# Notebook: a nanobody against the MafI family immunity protein from Providencia

Target, the MafI family immunity protein (possibly one domain of it), numbered sequentially as shown: MDKFKINNRPKMKTNKKIMELGEKLKDRLPLERVMFAVEYVNYCESPLALETLRDYIEEYDVVITHDEYNSFIEIAEELNIQLDTKDLIVR

Starting binder, a nanobody, numbered sequentially rather than by an antibody scheme: QVQLQESGGGLVQAGGSLRLSCAASGSGFSIRPMGWYRQAPGKQRELLASIAGSGTALYADSVKDRFTISRDNAKNTVYLQINSLKPEDTAVYYCNSEVKRRGSRLKDYWGQGTQVTVSS

In silico complex, binder last:
């Protein structure tokens, strides 16, 4: 068994979802904010990436779509983290 | 806690150059985003450049061809090279660091600033 090729398939798929979510938000967040948030994926800190996107959405009073909200929930579930979404504005 | 100390400002003639430094304390510098801002009298603080932990940089359009941000993770220091200076570049220059921990909202930390004065 090759223990150095750890099961990273769900992680890469989830990381792609995080990056795609960041791409969608570029029309409502400054580019450098999206860059800062998604960069955490490159440090194996995907929970920080998702939380940071949420933090910027709140800070900039960004309105997100139901699809984007569902993406946050889906990614949080895949990462097995609790994500506080009570202050997000969804339309 | 993060502490930031800017240096390298001063009086310079138009067309000149300065290199600003920002020494940062605290762990995790290598992954923290860093930025340079400035504030001229009577104006709002504006973003000039930012740099991710990876070294990827972004610049405001107004300074894109004259300013260069870089970082030295071994020294916990971020730099701003400012070339072809104009009198309108006169301002206090501030270093910024953003800190994010799991479960907490992100926080921005600022230095005290370093004055850059460009004479005609």
């Amino acid at each position: 068994m090759d223990k150095f090729k750890i099961n990273n398939r769900p992680k890469m798929k989830t990381n792609k979802k995080i990056m795609e979510l960041g791409e969608k938000l570029k029309d409502r967040l400054p580019l450098e904010r999206v860059m800062f948030a998604v960069e955490y994926v490159n440090y194996c800190e995907s929970p920080l990436a998702l939380e940071t996107l949420r933090d910027y959405i709140e800070e900039y009073d960004v309105v997100i779509t139901h699809d984007e909200y569902n993406s946050f929930i889906e990614i949080a579930e895949e990462l097995n983290i609790q994500l506080d979404t009570k202050d997000l504005i969804v339309r | 806690q993060v502490q930031l100390q800017e240096s390298g400002g001063g009086l310079v003639q138009a067309g000149g150059s300065l290199r600003l430094s920002c020494a940062a304390s605290g762990s995790g510098f290598s992954i923290r985003p860093m930025g340079w801002y400035r504030q001229a009298p009577g104006k709002q603080r504006e973003l000039l450049a930012s740099i991710a932990g990876s070294g990827t940089a972004l610049y405001a359009d107004s300074v894109k061809d004259r300013f260069t941000i870089s970082r030295d993770n071994a020294k916990n220091t971020v730099y701003l090279q400012i070339n072809s200076l104009k009198p309108e570049d006169t301002a206090v220059y501030y270093c910024n660091s953003e800190v994010k921990r799991r479960g907490s909202r992100l926080k921005d930390y600022w230095g005290q600033g370093t004055q850059v004065t460009v004479s005609s």

Every structure and every binding outcome below was computed; none was measured.

## K100P

Entry note: the K100P mutant was predicted to bind the target less tightly than the best design so far, which at this point was the starting binder. The mutation was not kept.

Position 100 sits in CDR3. In the starting model, the binder's Lys100 formed salt bridges with the target's Glu51 and Asp55 and lay against Leu48 and Glu51, with the target's like-charged Arg54 close by. The mutant was modelled without a placement that could be trusted, so its new contacts cannot be read. A likely reason for the weaker prediction is that proline carries no charge to offer the two acids.

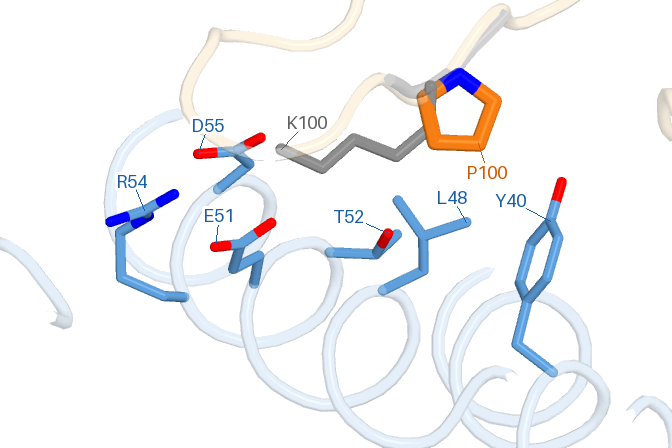
Close-up of K100P, with the old side chain in gray, the new one in orange and target residues including Leu48, Glu51, Arg54 and Asp55 in blue. Only one of the repeated predictions is pictured each time, with dashes for its possible hydrogen bonds; the text counts only contacts that most of the models share.

## S50T

With S50T swapped in, the binder was predicted to be weaker than the best design so far, and Ser50 stayed.

Position 50 is in CDR2, where the binder's small Ser50 rested against the target's Phe36, an aromatic residue on a helix. Threonine keeps the hydroxyl and adds a methyl group. No reliable placement came out of the model for this mutant, so the contacts do not show what went wrong. The extra bulk beside Phe36 may have been hard to fit, but that is only an inference.

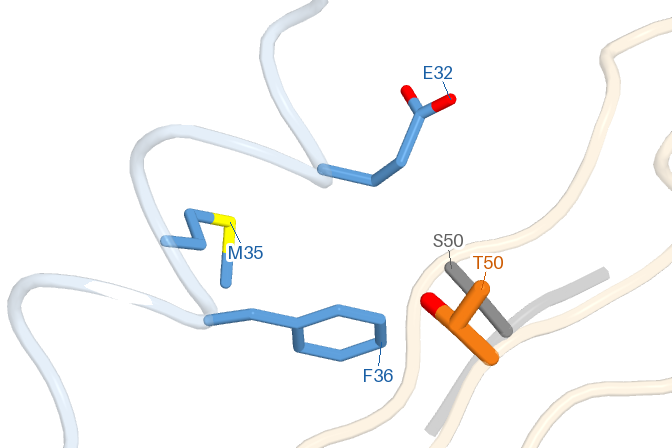
Close-up of S50T, with the target's Glu32, Met35 and Phe36 drawn.

## S30P

Computed ranking placed the S30P mutant below the best design so far. The starting binder therefore still stood.

Ser30 belongs to CDR1 and made only a glancing contact with the target's Tyr43. Proline replaces a small polar side chain with a ring that stiffens the backbone. The mutant's position on the target was too uncertain to interpret, and so slight an original contact does not explain the loss. A stiffer CDR1 might have disturbed its neighbors, though the model does not show this.

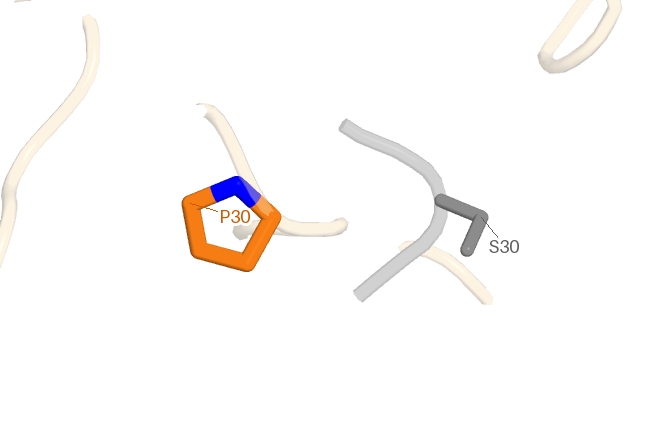
Close-up of S30P, with the mutant laid onto the earlier design's pose and no target residue close enough to be drawn.

## L58Y

The L58Y mutant, set against the best design so far, was predicted to be a stronger binder of the target. The mutation was carried forward, so every later mutant contained Tyr58.

Position 58 lies in CDR2. The binder's Leu58 had rested on the target's Leu31, Glu32 and Met35. In the mutant, Tyr58 lay mainly against Glu32. Elsewhere, the binder's Ala52 gained contact with the target's Phe36, while the binder's Leu47 lost its contact with Glu32.

The contact list did not grow, so it does not account for the gain by itself. One plausible inference is that tyrosine, which is aromatic but also has a polar hydroxyl, suits a place beside a charged glutamate better than purely greasy leucine does.

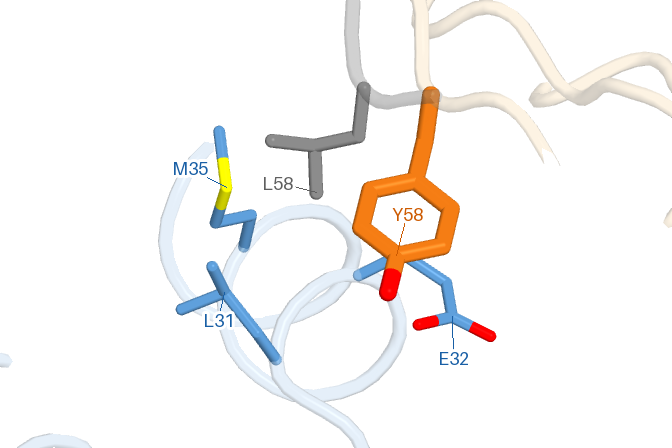
Close-up of L58Y, with the target's Leu31, Glu32 and Met35 drawn.

## I51E

Consider I51E. Relative to the best design so far, now the one with Tyr58, the predicted affinity for the target was lowered. Ile51 was retained.

This CDR2 residue only grazed the target's Phe36, and Glu51 of the mutant did the same. The changes nearby were mixed. The binder's Tyr37 gained a hydrogen bond to the target's Arg33, Leu47 touched Glu32 again, and Ser54 gained a hydrogen bond to Tyr43. Against that, the binder's Ile31 lost its contact with Tyr43, and the backbone of Ser54 lost its hydrogen bond to Glu39.

The contacts alone do not settle the matter. Swapping a greasy side chain for a negative charge near aromatic Phe36 is a reasonable suspect.

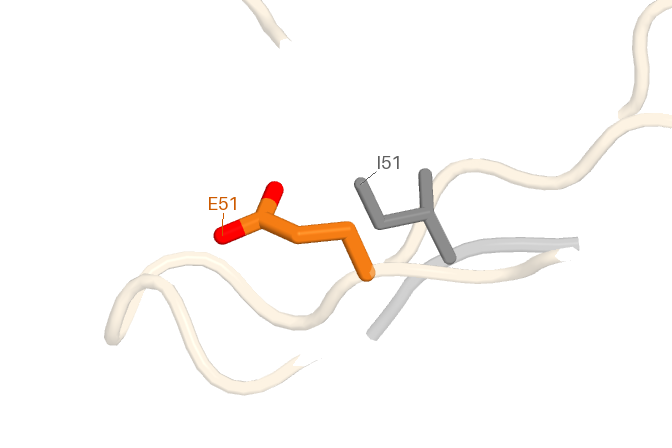
Close-up of I51E, with no target residue close enough to be drawn.

## G53E

Entry note: the G53E mutant was expected to bind the target less tightly than the best design so far. Gly53 remained in place.

Gly53, in CDR2, lightly touched the target's Glu39 and Tyr43. The mutant's Glu53 held no steady contact with the target. Beside it, the binder's Ser54 lost both of its backbone hydrogen bonds, to Glu39 and to Tyr43. Tyr37 gained a hydrogen bond to the target's Arg33, and Leu47 touched Glu32, but neither appeared to make up the difference. A likely reason is charge: a new glutamate near the target's Glu39 sets two negative groups close together.

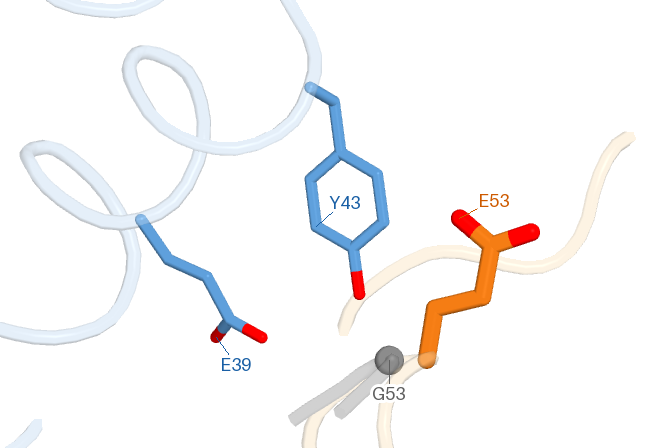
Close-up of G53E, with the target's Glu39 and Tyr43 drawn.

## G103R

With G103R swapped in, the binder was predicted to perform just like the best design so far. With no gain to show, the mutation was not adopted.

Gly103 is in CDR3, and its backbone formed a hydrogen bond to the target's Glu51. Arg103 kept that bond, and the neighboring Arg102 of the binder gained some contact with Glu51. The new side chain itself added no recorded contact. The even result fits an interaction that comes from the backbone, which a change of side chain can leave intact.

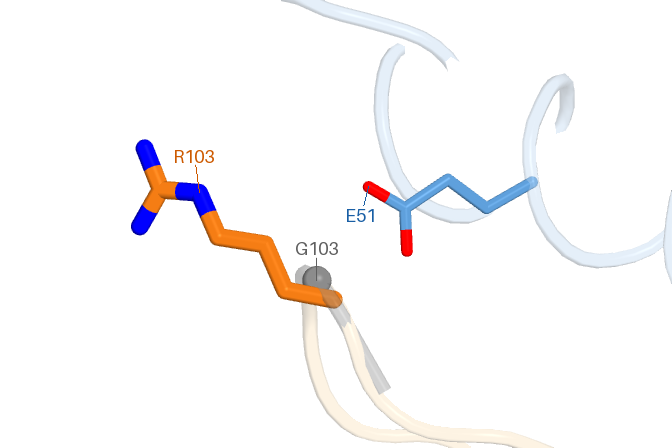
Close-up of G103R, with the target's Glu51 drawn.

## S54F

Computed ranking put the S54F mutant below the best design so far, and Ser54 was kept.

In CDR2, the binder's Ser54 made backbone hydrogen bonds to the target's Glu39 and Tyr43, plus a side-chain hydrogen bond to Glu39. Phe54 kept only the backbone bond to Glu39, while its ring lay against Tyr40, Tyr43 and Glu45.

The whole binder also shifted on the target. Ile31 exchanged its contact with Tyr43 for new ones with Tyr40 and Leu48, and Thr56 gained a hydrogen bond to Glu39. Lys100 in CDR3 no longer lay against Leu48 and Glu51. The bulky ring probably could not fit where serine had been without moving the binder, at a cost to contacts elsewhere.

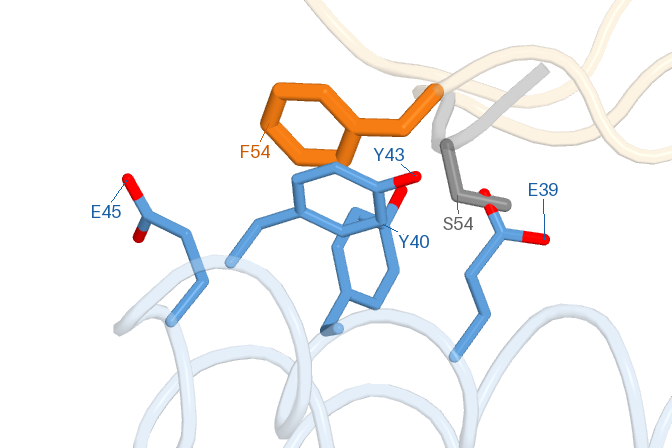
Close-up of S54F, with the old binder laid onto the new pose and the target's Glu39, Tyr40, Tyr43 and Glu45 drawn.

## R32N

The R32N mutant, set against the best design so far, was predicted to be a stronger binder of the target. Asn32 was carried forward alongside Tyr58.

Position 32 is in CDR1. Neither the binder's Arg32 nor Asn32 held a steady contact with the target, so the contacts do not explain the improvement. The mutation removed a positive charge and shortened the side chain while keeping it polar. Either change might have helped indirectly, but the model does not say which, or how.

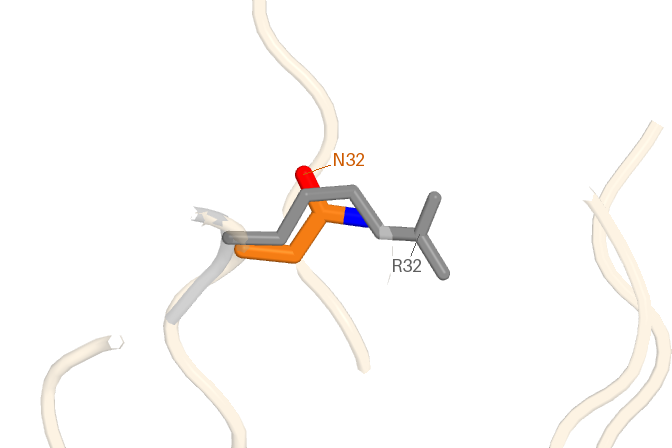
Close-up of R32N, with no target residue close enough to be drawn.

## K100Y

Consider K100Y. Relative to the best design so far, now carrying Tyr58 and Asn32, the predicted affinity was lowered by a large margin. Lys100 stayed.

The binder's Lys100 still bridged the target's Glu51 and Asp55 from CDR3. Tyrosine is large enough to fill space there but has no positive charge. As with K100P, no dependable placement was modelled, so the new contacts are unknown. Loss of the charge that paired with the two acids is the simplest inference, and it fits both mutants.

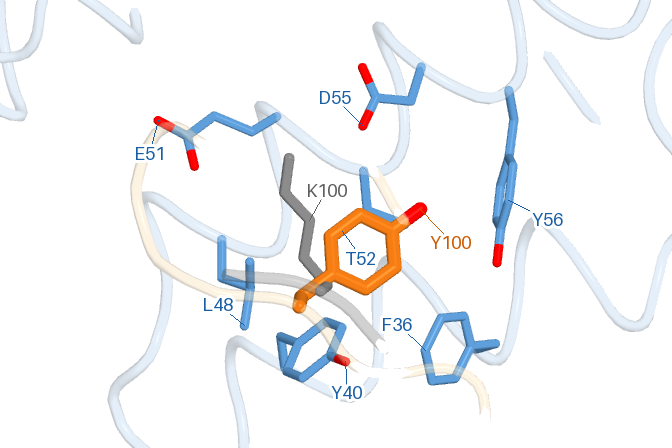
Close-up of K100Y, with target residues including Leu48, Glu51 and Asp55 drawn.

## R102K

Entry note: the R102K mutant was predicted to bind the target less tightly than the best design so far. The mutation was dropped.

In CDR3, the binder's Arg102 formed a salt bridge with the target's Glu51 and lay against Pro47 and Leu48. Lys102 kept the positive charge, yet in the model it touched only Leu48. The shorter reach of lysine may explain why the salt bridge and the contact with Pro47 disappeared.

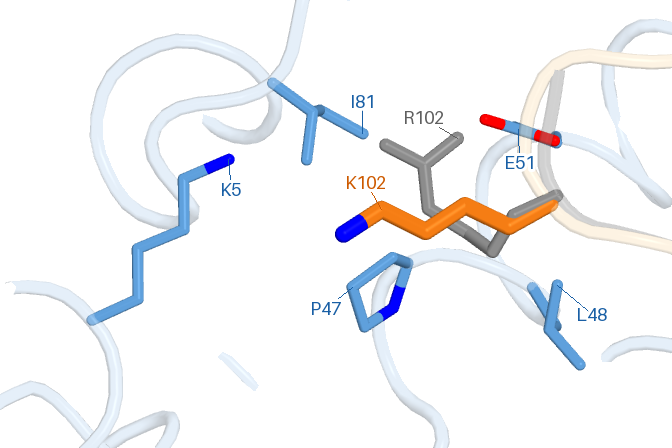
Close-up of R102K, with target residues including Pro47, Leu48 and Glu51 drawn.

## R105A

With R105A swapped in, the binder was predicted to be far weaker than the best design so far, so Arg105 was kept.

This CDR3 arginine formed salt bridges with three target acids, Asp55, Glu58 and Asp84, and lay along the target's Arg54 despite the like charge. Ala105 retained only a faint touch on Asp55. The large loss is most simply read as the cost of giving up a positive charge amid several negative ones.

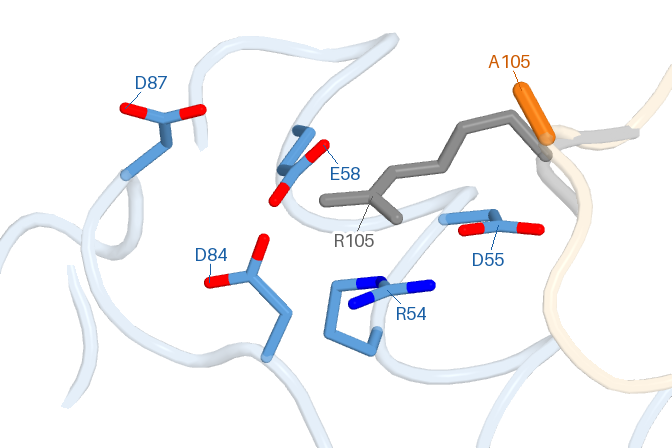
Close-up of R105A, with target residues including Arg54, Asp55, Glu58 and Asp84 drawn.

## S104T

Computed ranking placed the S104T mutant level with the best design so far, and the mutation was not carried forward.

Ser104, in CDR3, brushed the target's Glu51 and Asp55, and Thr104 did the same. The two side chains share a hydroxyl and differ by one methyl group, a change this lightly used position seems able to absorb.

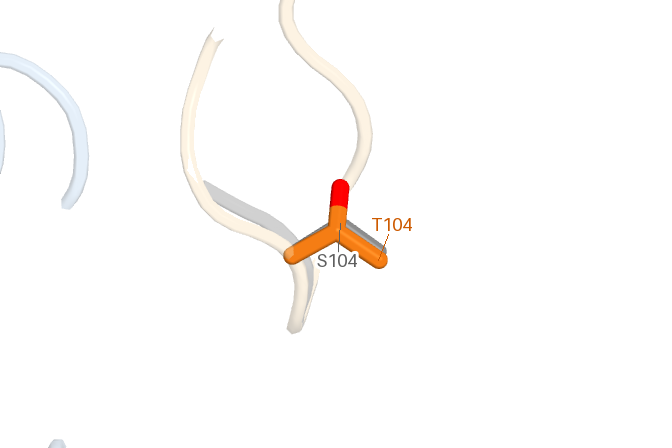
Close-up of S104T, with no target residue close enough to be drawn.

## R102F

The R102F mutant, set against the best design so far, was predicted to be a weaker binder of the target. Arg102 remained.

Phe102 touched more of the target than arginine had, lying against Pro47, Leu48, Glu51 and Ile81. It could not, however, form the salt bridge with Glu51. That missing charge pair is the likely reason, and R102K had lost the same bridge.

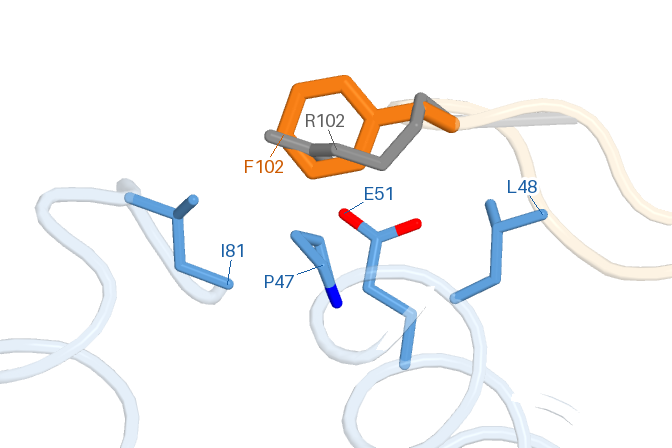
Close-up of R102F, with the target's Pro47, Leu48, Glu51 and Ile81 drawn.

## R105S

Consider R105S. Relative to the best design so far, the predicted affinity was lowered, and the mutation was set aside.

Like Ala105, Ser105 only skimmed the target's Asp55, and the salt bridges to Asp55, Glu58 and Asp84 were gone. A small polar group evidently did not stand in for the positive charge. The predicted loss was less severe than with alanine, a difference the matching contacts do not explain.

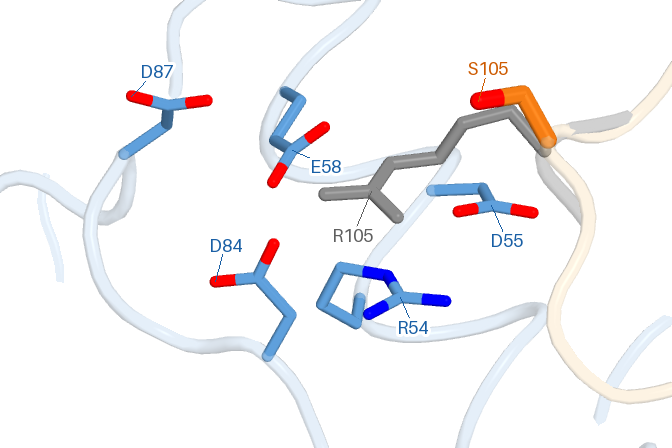
Close-up of R105S, with target residues including Arg54, Asp55, Glu58 and Asp84 drawn.

## S104P

Entry note: the S104P mutant was predicted to bind the target far less tightly than the best design so far. Ser104 was kept.

The original serine made only light contact with Glu51 and Asp55, so its own contacts cannot account for so large a drop, and the mutant had no placement firm enough to examine. Since threonine was tolerated here, proline's stiffening of the CDR3 backbone is a reasonable suspect.

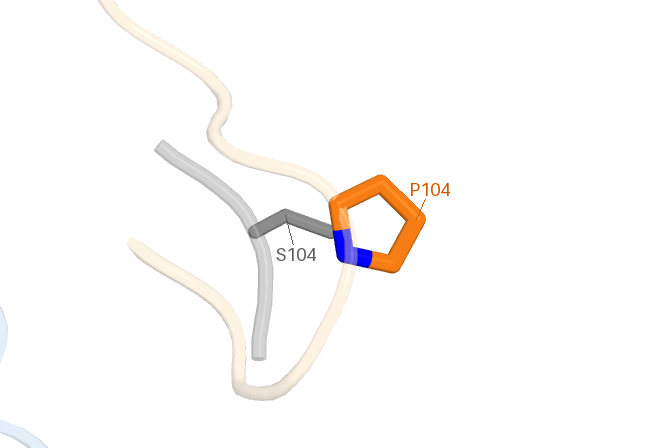
Close-up of S104P, with no target residue close enough to be drawn.

## The overall best design

The overall best was the starting binder with L58Y and R32N. It was predicted to bind far more tightly than the start, and its modelled interface carried moderate confidence.

Final binder: QVQLQESGGGLVQAGGSLRLSCAASGSGFSINPMGWYRQAPGKQRELLASIAGSGTAYYADSVKDRFTISRDNAKNTVYLQINSLKPEDTAVYYCNSEVKRRGSRLKDYWGQGTQVTVSS

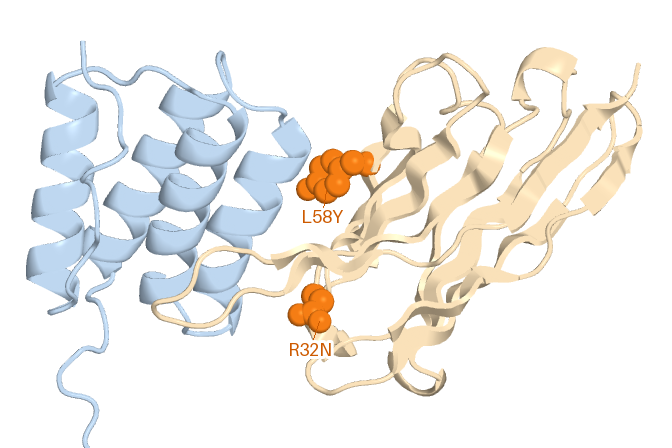
The whole final complex, with the target in pale blue, the binder in pale orange and the side chains that differ from the start, at positions 58 and 32, as orange spheres.

## What this target wants from a binder

The predictions favor a positively charged CDR3 set against the target's acidic patch. Lys100 faces Glu51 and Asp55, Arg102 faces Glu51, and Arg105 faces Asp55, Glu58 and Asp84. Every replacement tried at these three positions was predicted to weaken binding. At 102, even lysine fell short, so the predictions favor arginine itself there.

Between those residues, side chains mattered less. Position 103 accepted arginine while its backbone kept its bond to Glu51, and position 104 accepted threonine but not proline. All three proline mutations, at 30, 100 and 104, were predicted to do worse, so proline in these loops is best avoided.

In CDR2, the predictions favor tyrosine over leucine at 58, beside Glu32. They also favor small Ser50 near Phe36, and Ser54, whose hydrogen bonds reach Glu39 and Tyr43. Bulk at 54 and new negative charge at 51 or 53 looked unfavorable. In CDR1, asparagine was favored over arginine at 32, for reasons the contacts leave open.

Glu98, which pairs with the target's Arg33 in the model, was never varied, so its importance remains untested.